The target is a transcriptional regulator from Lactobacillales.

Target sequence: MVRFNIKAYLMDKSLTIYRVSKESGYGYTTIHRSFNKAQSQATSLNIRDLDALARAQQMEMWQVLKELENGYQKPDPDQESLVKNKRDSKSDG

Starting nanobody, numbered sequentially along the chain: QLQLVESGGGLVQAGGSMRLSCAASRNSDLIMMGWHRQAPGKQRELVAKIYDDYTRYADSVKGRFTISRDNTKNTVYLQMNSLKVEDTAVYYCAALSDITDDNYWGQGTQVTVSS

The predicted pose of the binder on its target:
């Protein structure tokens, strides 16, 4: 299981898979399947998906990877504020 | 055409509970749904949002409010417990469509918390 969650990232960015596909040029079905892969089965980050996220936001892939790692949190409906505080205090450096 | 219809609002005493519902006219392209609120004289603010099994809450409601979603009914819910006078606002259902890349809003439902 990788240390990031693309769906949580999309939620925090208010990005749709449609927007990522449109701005990156990658196919919607390909991105949709990859982004919706079950978290328990995810063993790697696809470089294409990282590139797609980067292009959609006019960012470099390393910046997206940094945000994905800094924002990682297991799903927990009561802890969203804590994730932001930890990211602000420790992970930004 | 996506339509969002809120229900469940009304008057409640402080410390009480209330459950809001938002029915969507379709479900297959909705990825993020949630609730915003607008108190008199203030800007609209996020209360809670849900995307699959991921949820996010405003700090002011964390631990008191719970968002949930029933895809078989195309409905999102907001369970509001331990209500405070400060929770008084018009509550709006919102959805983000993956097909249109647009935000959709309901007409709002008034929640009034009396002391």
């Amino acid at each position: 299981m990788v240390r990031f969650n693309i769906k949580a990232y999309l939620m925090d960015k208010s990005l749709t898979i449609y927007r990522v596909s449109k701005e990156s040029g990658y196919g919607y079905t390909t991105i949709h399947r990859s982004f919706n892969k079950a978290q328990s089965q995810a063993t790697s980050l696809n470089i294409r998906d990282l590139d797609a996220l980067a292009r959609a936001q006019q960012m470099e892939m390393w910046q997206v990877l940094k945000e994905l790692e800094n924002g990682y949190q297991k799903p927990d409906p009561d802890q969203e504020s804590l994730v932001k505080n930890k990211r602000d205090s420790k992970s930004d450096g | 055409q996506l339509q969002l219809v809120e229900s469940g609002g009304g008057l409640v005493q402080a410390g009480g509970s209330m459950r809001l519902s938002c029915a969507a006219s379709r479900n297959s392209d909705l990825i993020m749904m949630g609730w915003h609120r607008q108190a008199p004289g203030k800007q609209r603010e996020l209360v809670a949002k849900i995307y699959d099994d991921y949820t996010r809450y405003a700090d002011s409601v964390k631990g008191r409010f719970t968002i949930s979603r029933d895809n078989t009914k195309n409905t999102v819910y907001l369970q509001m417990n331990s209500l405070k006078v400060e929770d008084t606002a018009v509550y709006y259902c919102a959805a983000l469509s993956d097909i249109t890349d647009d935000n959709y809003w309901g007409q709002g439902t008034q929640v009034t918390v009396s002391s």

However plausible they look, all structures and binding effects here are computed predictions, not measurements.

Problem: What does L96->I do in the binder's CDR3?

Solution: The candidate ranks about level with the start, which remains the parent sequence. Leucine rests against target T16, whereas isoleucine meets target L82 in a shifted pose, and binder H36 gains hydrogen bonds to target S81 and the L82 backbone. The exchange appears to be an even one.

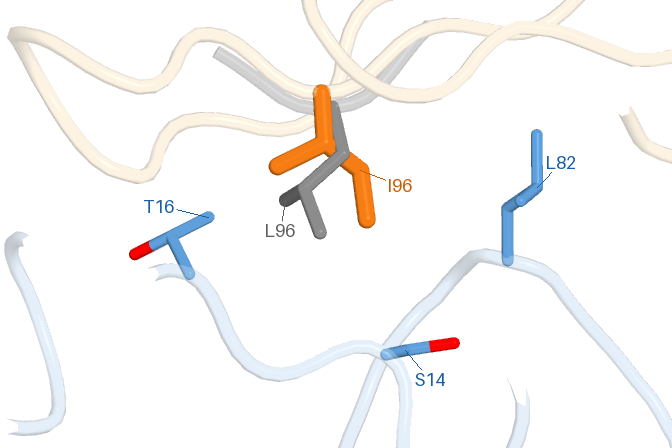
L96->I near target S14, T16 and L82, with the old side chain gray, the new one orange and target residues blue. Throughout, dashed lines are the polar contacts of just the one model drawn; the text goes by what most predictions agree on, which may be fewer bonds.

Problem: How does Y51->R + Y54->H + Y57->R fare in CDR2?

Solution: It is predicted to impair binding. In the parent sequence, Y51 and Y54 both cover target K7 and M11, while Y57 has no lasting contact. The candidate cannot be placed reliably, so loss of aromatic packing is only a plausible cause.

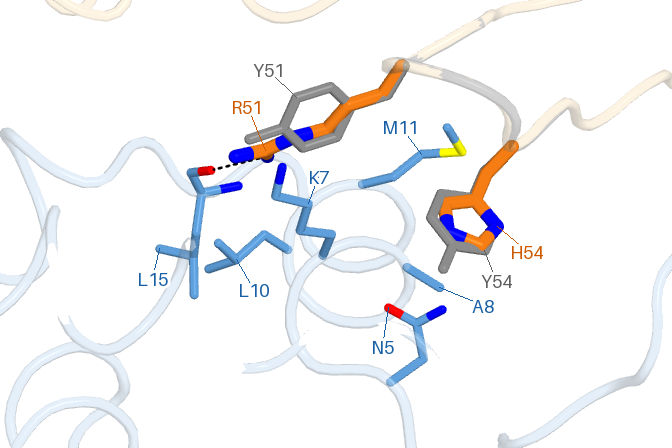
Y51->R and Y54->H beside target N5, K7, L10 and M11.

Problem: What about Y51->W alone?

Solution: The ranking hardly moves, and tyrosine stays. Tryptophan covers the same target residues, K7, L10 and M11, although the pose shifts and binder M32 and Y54 lose some packing. This largely nonpolar patch seems to accept either ring.

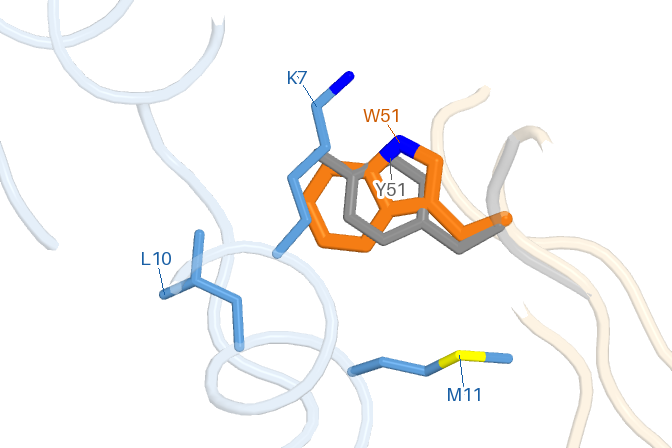
Y51->W against target K7, L10 and M11.

Problem: What follows from I99->S + T100->P in CDR3?

Solution: The modelled interface improves, and this becomes the parent sequence. Proline lies against target Y18, where threonine has no stable partner, and binder D101 adds packing on target T16. Position 99 only grazes the target before and after. Proline stacks well on aromatic rings and may also stiffen the loop, but neither replacement is tested alone.

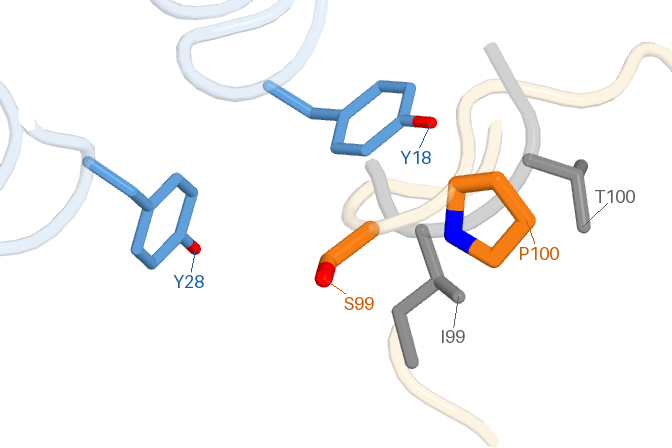
I99->S and T100->P near target Y18 and Y28.

Problem: Does Y51->W + D98->S + D101->N help or hurt?

Solution: It is expected to hurt badly, and no dependable pose emerges. In the parent's CDR3, D98 hydrogen-bonds to target Y28 and the Y18 backbone, while D101 bonds to target T16 and forms a salt bridge with R19. Since tryptophan alone is tolerated in the starting design, suspicion falls on the loss of these carboxylates.

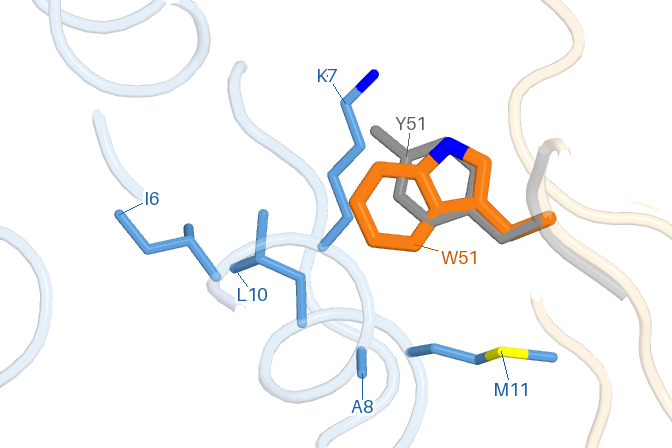
Y51->W with target K7, L10 and M11.

Problem: Where does M32->E + Y54->L + D98->W land, with a replacement in each CDR?

Solution: It ranks far lower, with its placement uncertain. Binder M32 normally nestles against target L10, M11 and S14, where a charge could be costly to bury. Leucine cannot supply Y54's hydrogen bond to target N5, and tryptophan lacks D98's acceptor oxygens. Any of these could contribute.

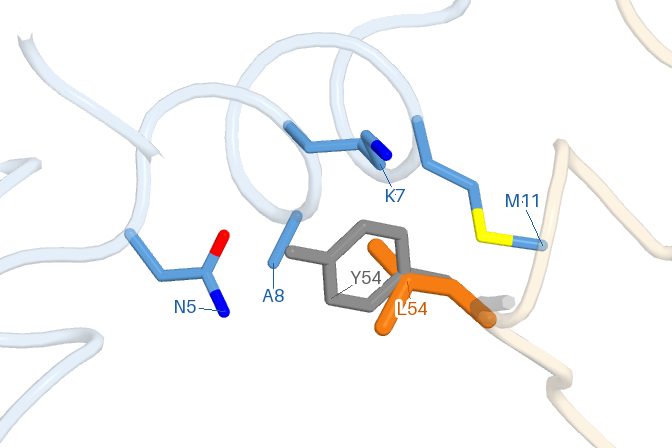
Y54->L near target N5, K7, A8 and M11.

Problem: What is the effect of S99->M in CDR3?

Solution: This replacement is predicted to improve binding and is carried forward. Serine only brushes target Y18 and Y28, but methionine settles against both. Its long, flexible, sulfur-bearing chain suits aromatic faces, which apparently outweighs a new approach of like charges between binder E45 and target D78.

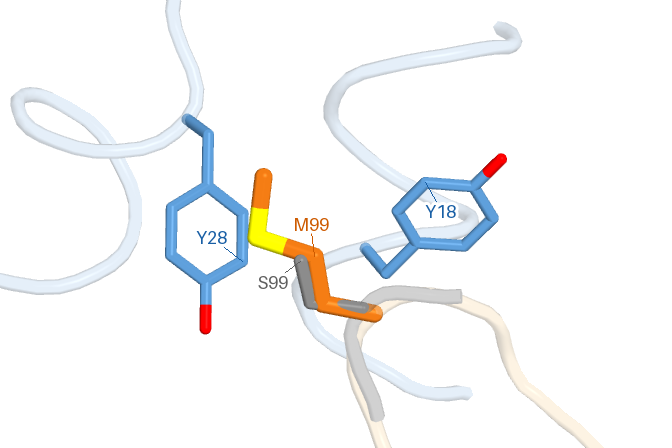
S99->M beside target Y18 and Y28.

Problem: How does M32->T + L96->I compare?

Solution: The pair is inferior by the score. In CDR1, threonine gives up methionine's contacts with target L10, M11 and S14 and touches L82 instead, while binder Y51 and Y54 also lose packing. Position 96 trades target T16 for L82. Given the earlier neutral result for isoleucine, the shorter side chain at 32 is the likelier cause.

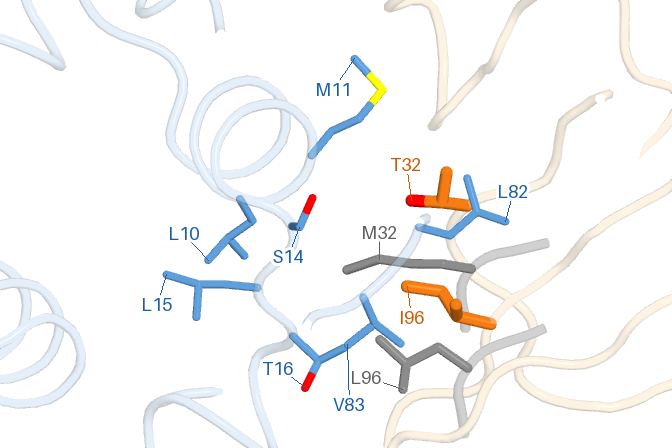
M32->T and L96->I among target L10, M11, S14, T16, L82 and V83.

Problem: What happens with K49->F + D98->M + N103->I?

Solution: Predicted binding is severely impaired, and the binder finds no convincing position. The parent's K49, in CDR2, donates a hydrogen bond to the backbone of target M11, and its N103, in CDR3, touches target V83. Nonpolar side chains cannot reproduce the bonds of K49 or D98, which may explain the drop.

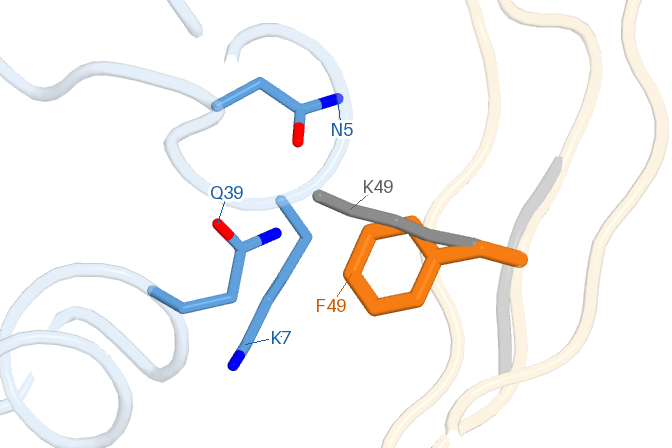
K49->F with target N5, K7 and Q39.

Problem: And P100->T + N103->R, both in CDR3?

Solution: The modelled interface deteriorates. Threonine merely skims target Y18, which proline covers, and arginine leaves target V83 for a glancing contact with S14. As the pose shifts, binder H36 and K49 also lose target L82. This fits a useful role for proline without isolating it.

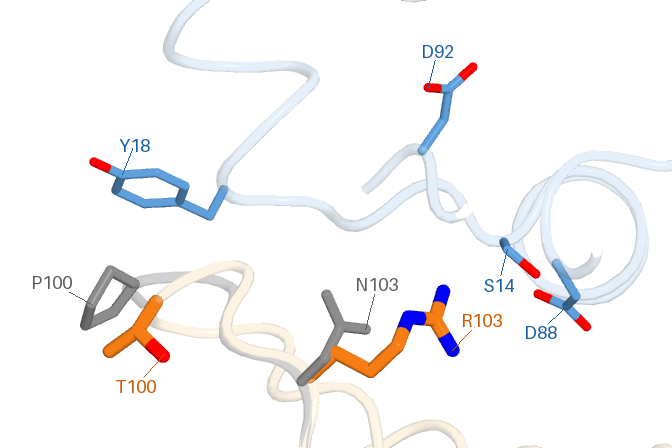
P100->T and N103->R near target S14, Y18, D88 and D92.

Problem: What does Y54->I + A94->F + N103->W bring?

Solution: The score is essentially unchanged, so the parent sequence stands. Isoleucine retains packing on target K7, A8 and M11 but lacks tyrosine's hydrogen bonds to N5 and Q39. In CDR3, position 94 loses target L82, and 103 moves from target V83 to S14. The bonds of Y54 thus seem dispensable, or else new packing, such as binder D52 against target K7, compensates.

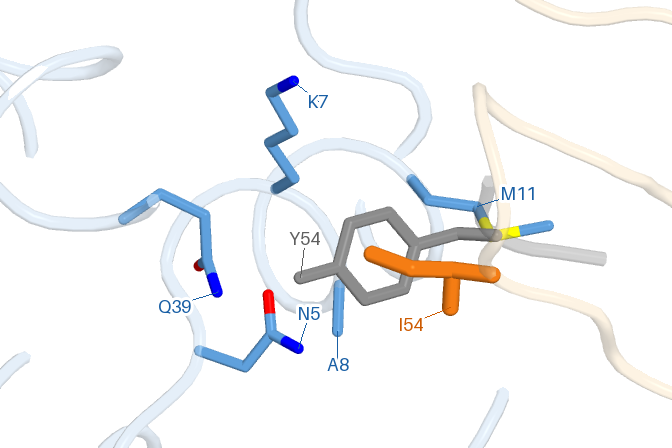
Y54->I beside target N5, K7, A8, M11 and Q39.

Problem: How does K49->H + A94->F rank?

Solution: Far lower than the parent sequence. Histidine still touches target M11 but loses lysine's bond to its backbone, and neither new residue keeps contact with target L82. Because A94->F also occurs in the preceding neutral candidate, losing lysine is the stronger suspect.

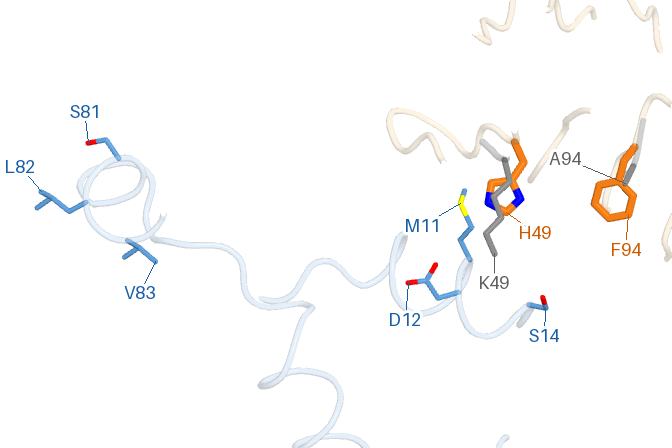
K49->H and A94->F near target M11, D12, L82 and V83.

Problem: What does K49->Y do by itself?

Solution: It is expected to hurt greatly. Tyrosine lies against target M11 and even hydrogen-bonds to D12, yet the M11 backbone bond and the L82 contact disappear. Binder M32 and Y51 also slip off target L10. The site probably needs lysine's slender reach and charged tip, which a rigid ring cannot imitate.

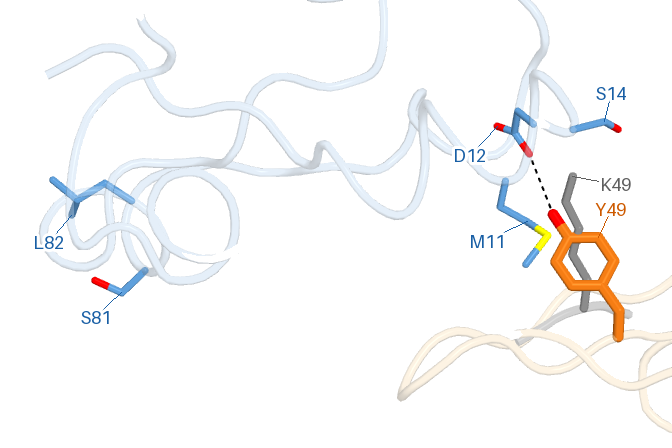
K49->Y among target M11, D12 and L82.

Problem: What is the result of Y51->D?

Solution: The candidate is markedly inferior by the score and has no trustworthy pose. A short, charged side chain replaces the ring covering target K7, L10 and M11. Although an acid might pair with K7, nonpolar coverage seems to matter more here, consistent with the tolerance for tryptophan.

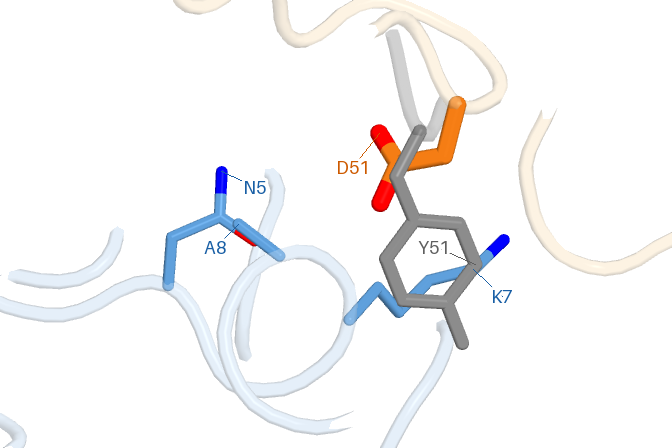
Y51->D with target N5, K7 and A8.

Problem: How about Y51->R + N103->R?

Solution: Together they are predicted to impair binding. Binder R51 keeps target L10 and M11 and bonds to the L15 backbone, but loses K7. Binder R103 again abandons target V83. Arginine's long stem may partly substitute for a ring, though the cost cannot be divided between the replacements.

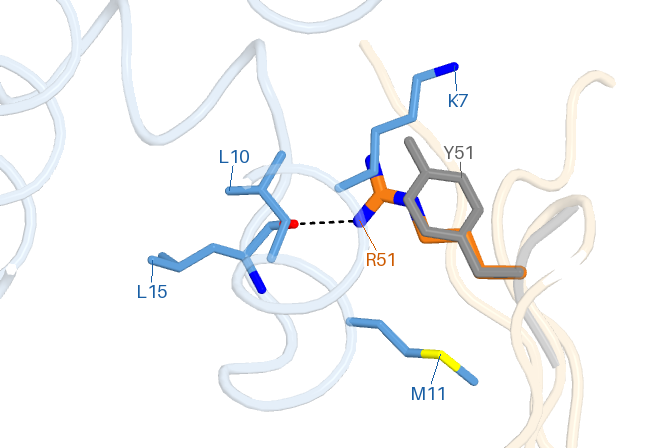
Y51->R near target K7, L10, M11 and L15.

Problem: What comes of R56->Q + S97->T + D101->A?

Solution: This candidate ranks much lower, and its pose is unresolved. It removes the charges behind the salt bridges from CDR2's R56 to target D12 and from CDR3's D101 to target R19. Binder S97 scarcely reaches target T16, so the lost charge pairs and D101's bond to T16 offer the more natural explanation.

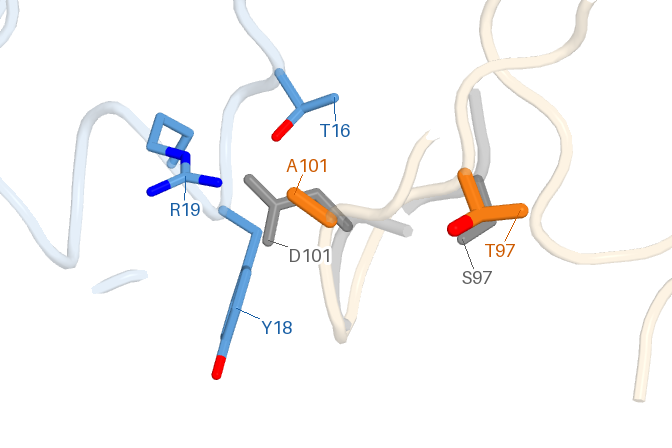
S97->T and D101->A with target T16, Y18 and R19.

Problem: How does L30->D + L96->I + S97->D fare?

Solution: It is superior by the score and becomes the parent sequence. In CDR1, D30 hydrogen-bonds to target H32, where leucine has no persistent contact. Binder I96 leaves target T16 to sit against S14, L82 and V83, and framework W105 also reaches V83. Position 97 remains at the fringe of target T16. Isoleucine has shown no benefit in earlier settings, so the gain can be assigned only to the combination.

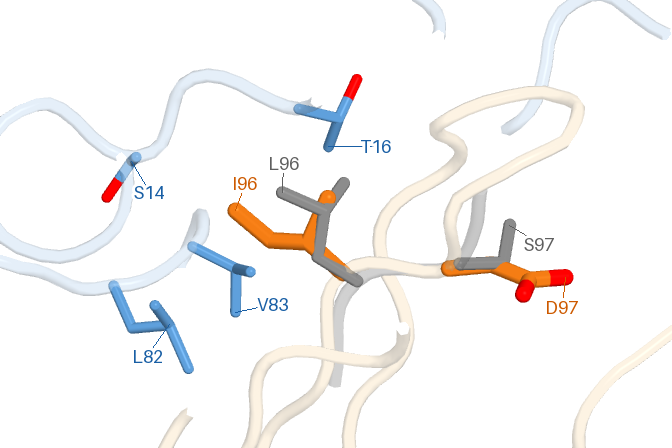
L96->I and S97->D near target S14, T16, L82 and V83.

Problem: What does T55->S + D97->N change?

Solution: The modelled interface deteriorates sharply. Position 55, in CDR2, only grazes target M11 either way. Binder N97 gains a bond to the backbone of target S14, but the pose shifts: binder M32 loses target L10, and framework H36 loses its bonds to target S81 and L82. The new bond may come at the expense of the wider fit, though the local contacts do not explain so large a fall.

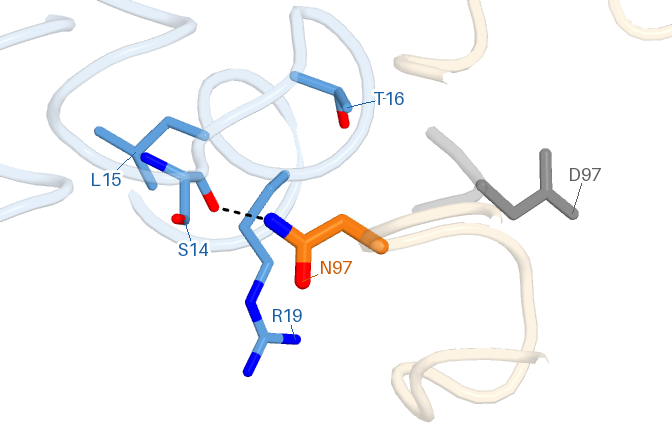
D97->N beside target S14, L15, T16 and R19.

The best design overall carries L30->D + L96->I + S97->D + I99->M + T100->P and ranks far higher than the start, with a confidently predicted interface.

Its sequence: QLQLVESGGGLVQAGGSMRLSCAASRNSDDIMMGWHRQAPGKQRELVAKIYDDYTRYADSVKGRFTISRDNTKNTVYLQMNSLKVEDTAVYYCAAIDDMPDDNYWGQGTQVTVSS

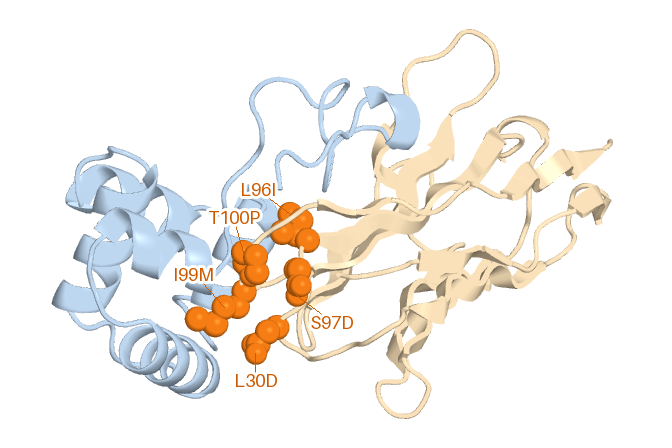
The final complex, with the target pale blue, the binder pale orange and side chains that differ from the start as orange spheres.

The predictions favor a binder that covers the target helix around K7, L10 and M11 with methionine at 32 and an aromatic ring at 51, while lysine at 49 reaches the M11 backbone. Binder position 54 appears more forgiving if its packing survives, and R56 supplies a partner for target D12.

In CDR3, they favor aspartate at 98 for hydrogen bonds to target Y28 and the Y18 backbone, and at 101 for target T16 and R19. Between these, binder M99 and P100 offer nonpolar surface to the target's tyrosines. Binder I96, H36 and W105 engage the target loop around L82 and V83. Aspartates at 30 and 97 belong to the preferred combination, although, like those at 98 and 101, they are never tested singly.

The predictions argue most directly against a ring at 49 or an acid at 51, and more tentatively against a short or charged residue at 32, arginine at 103, or removal of the CDR3 acids. An added hydrogen bond is not expected to help when it displaces the packing around it.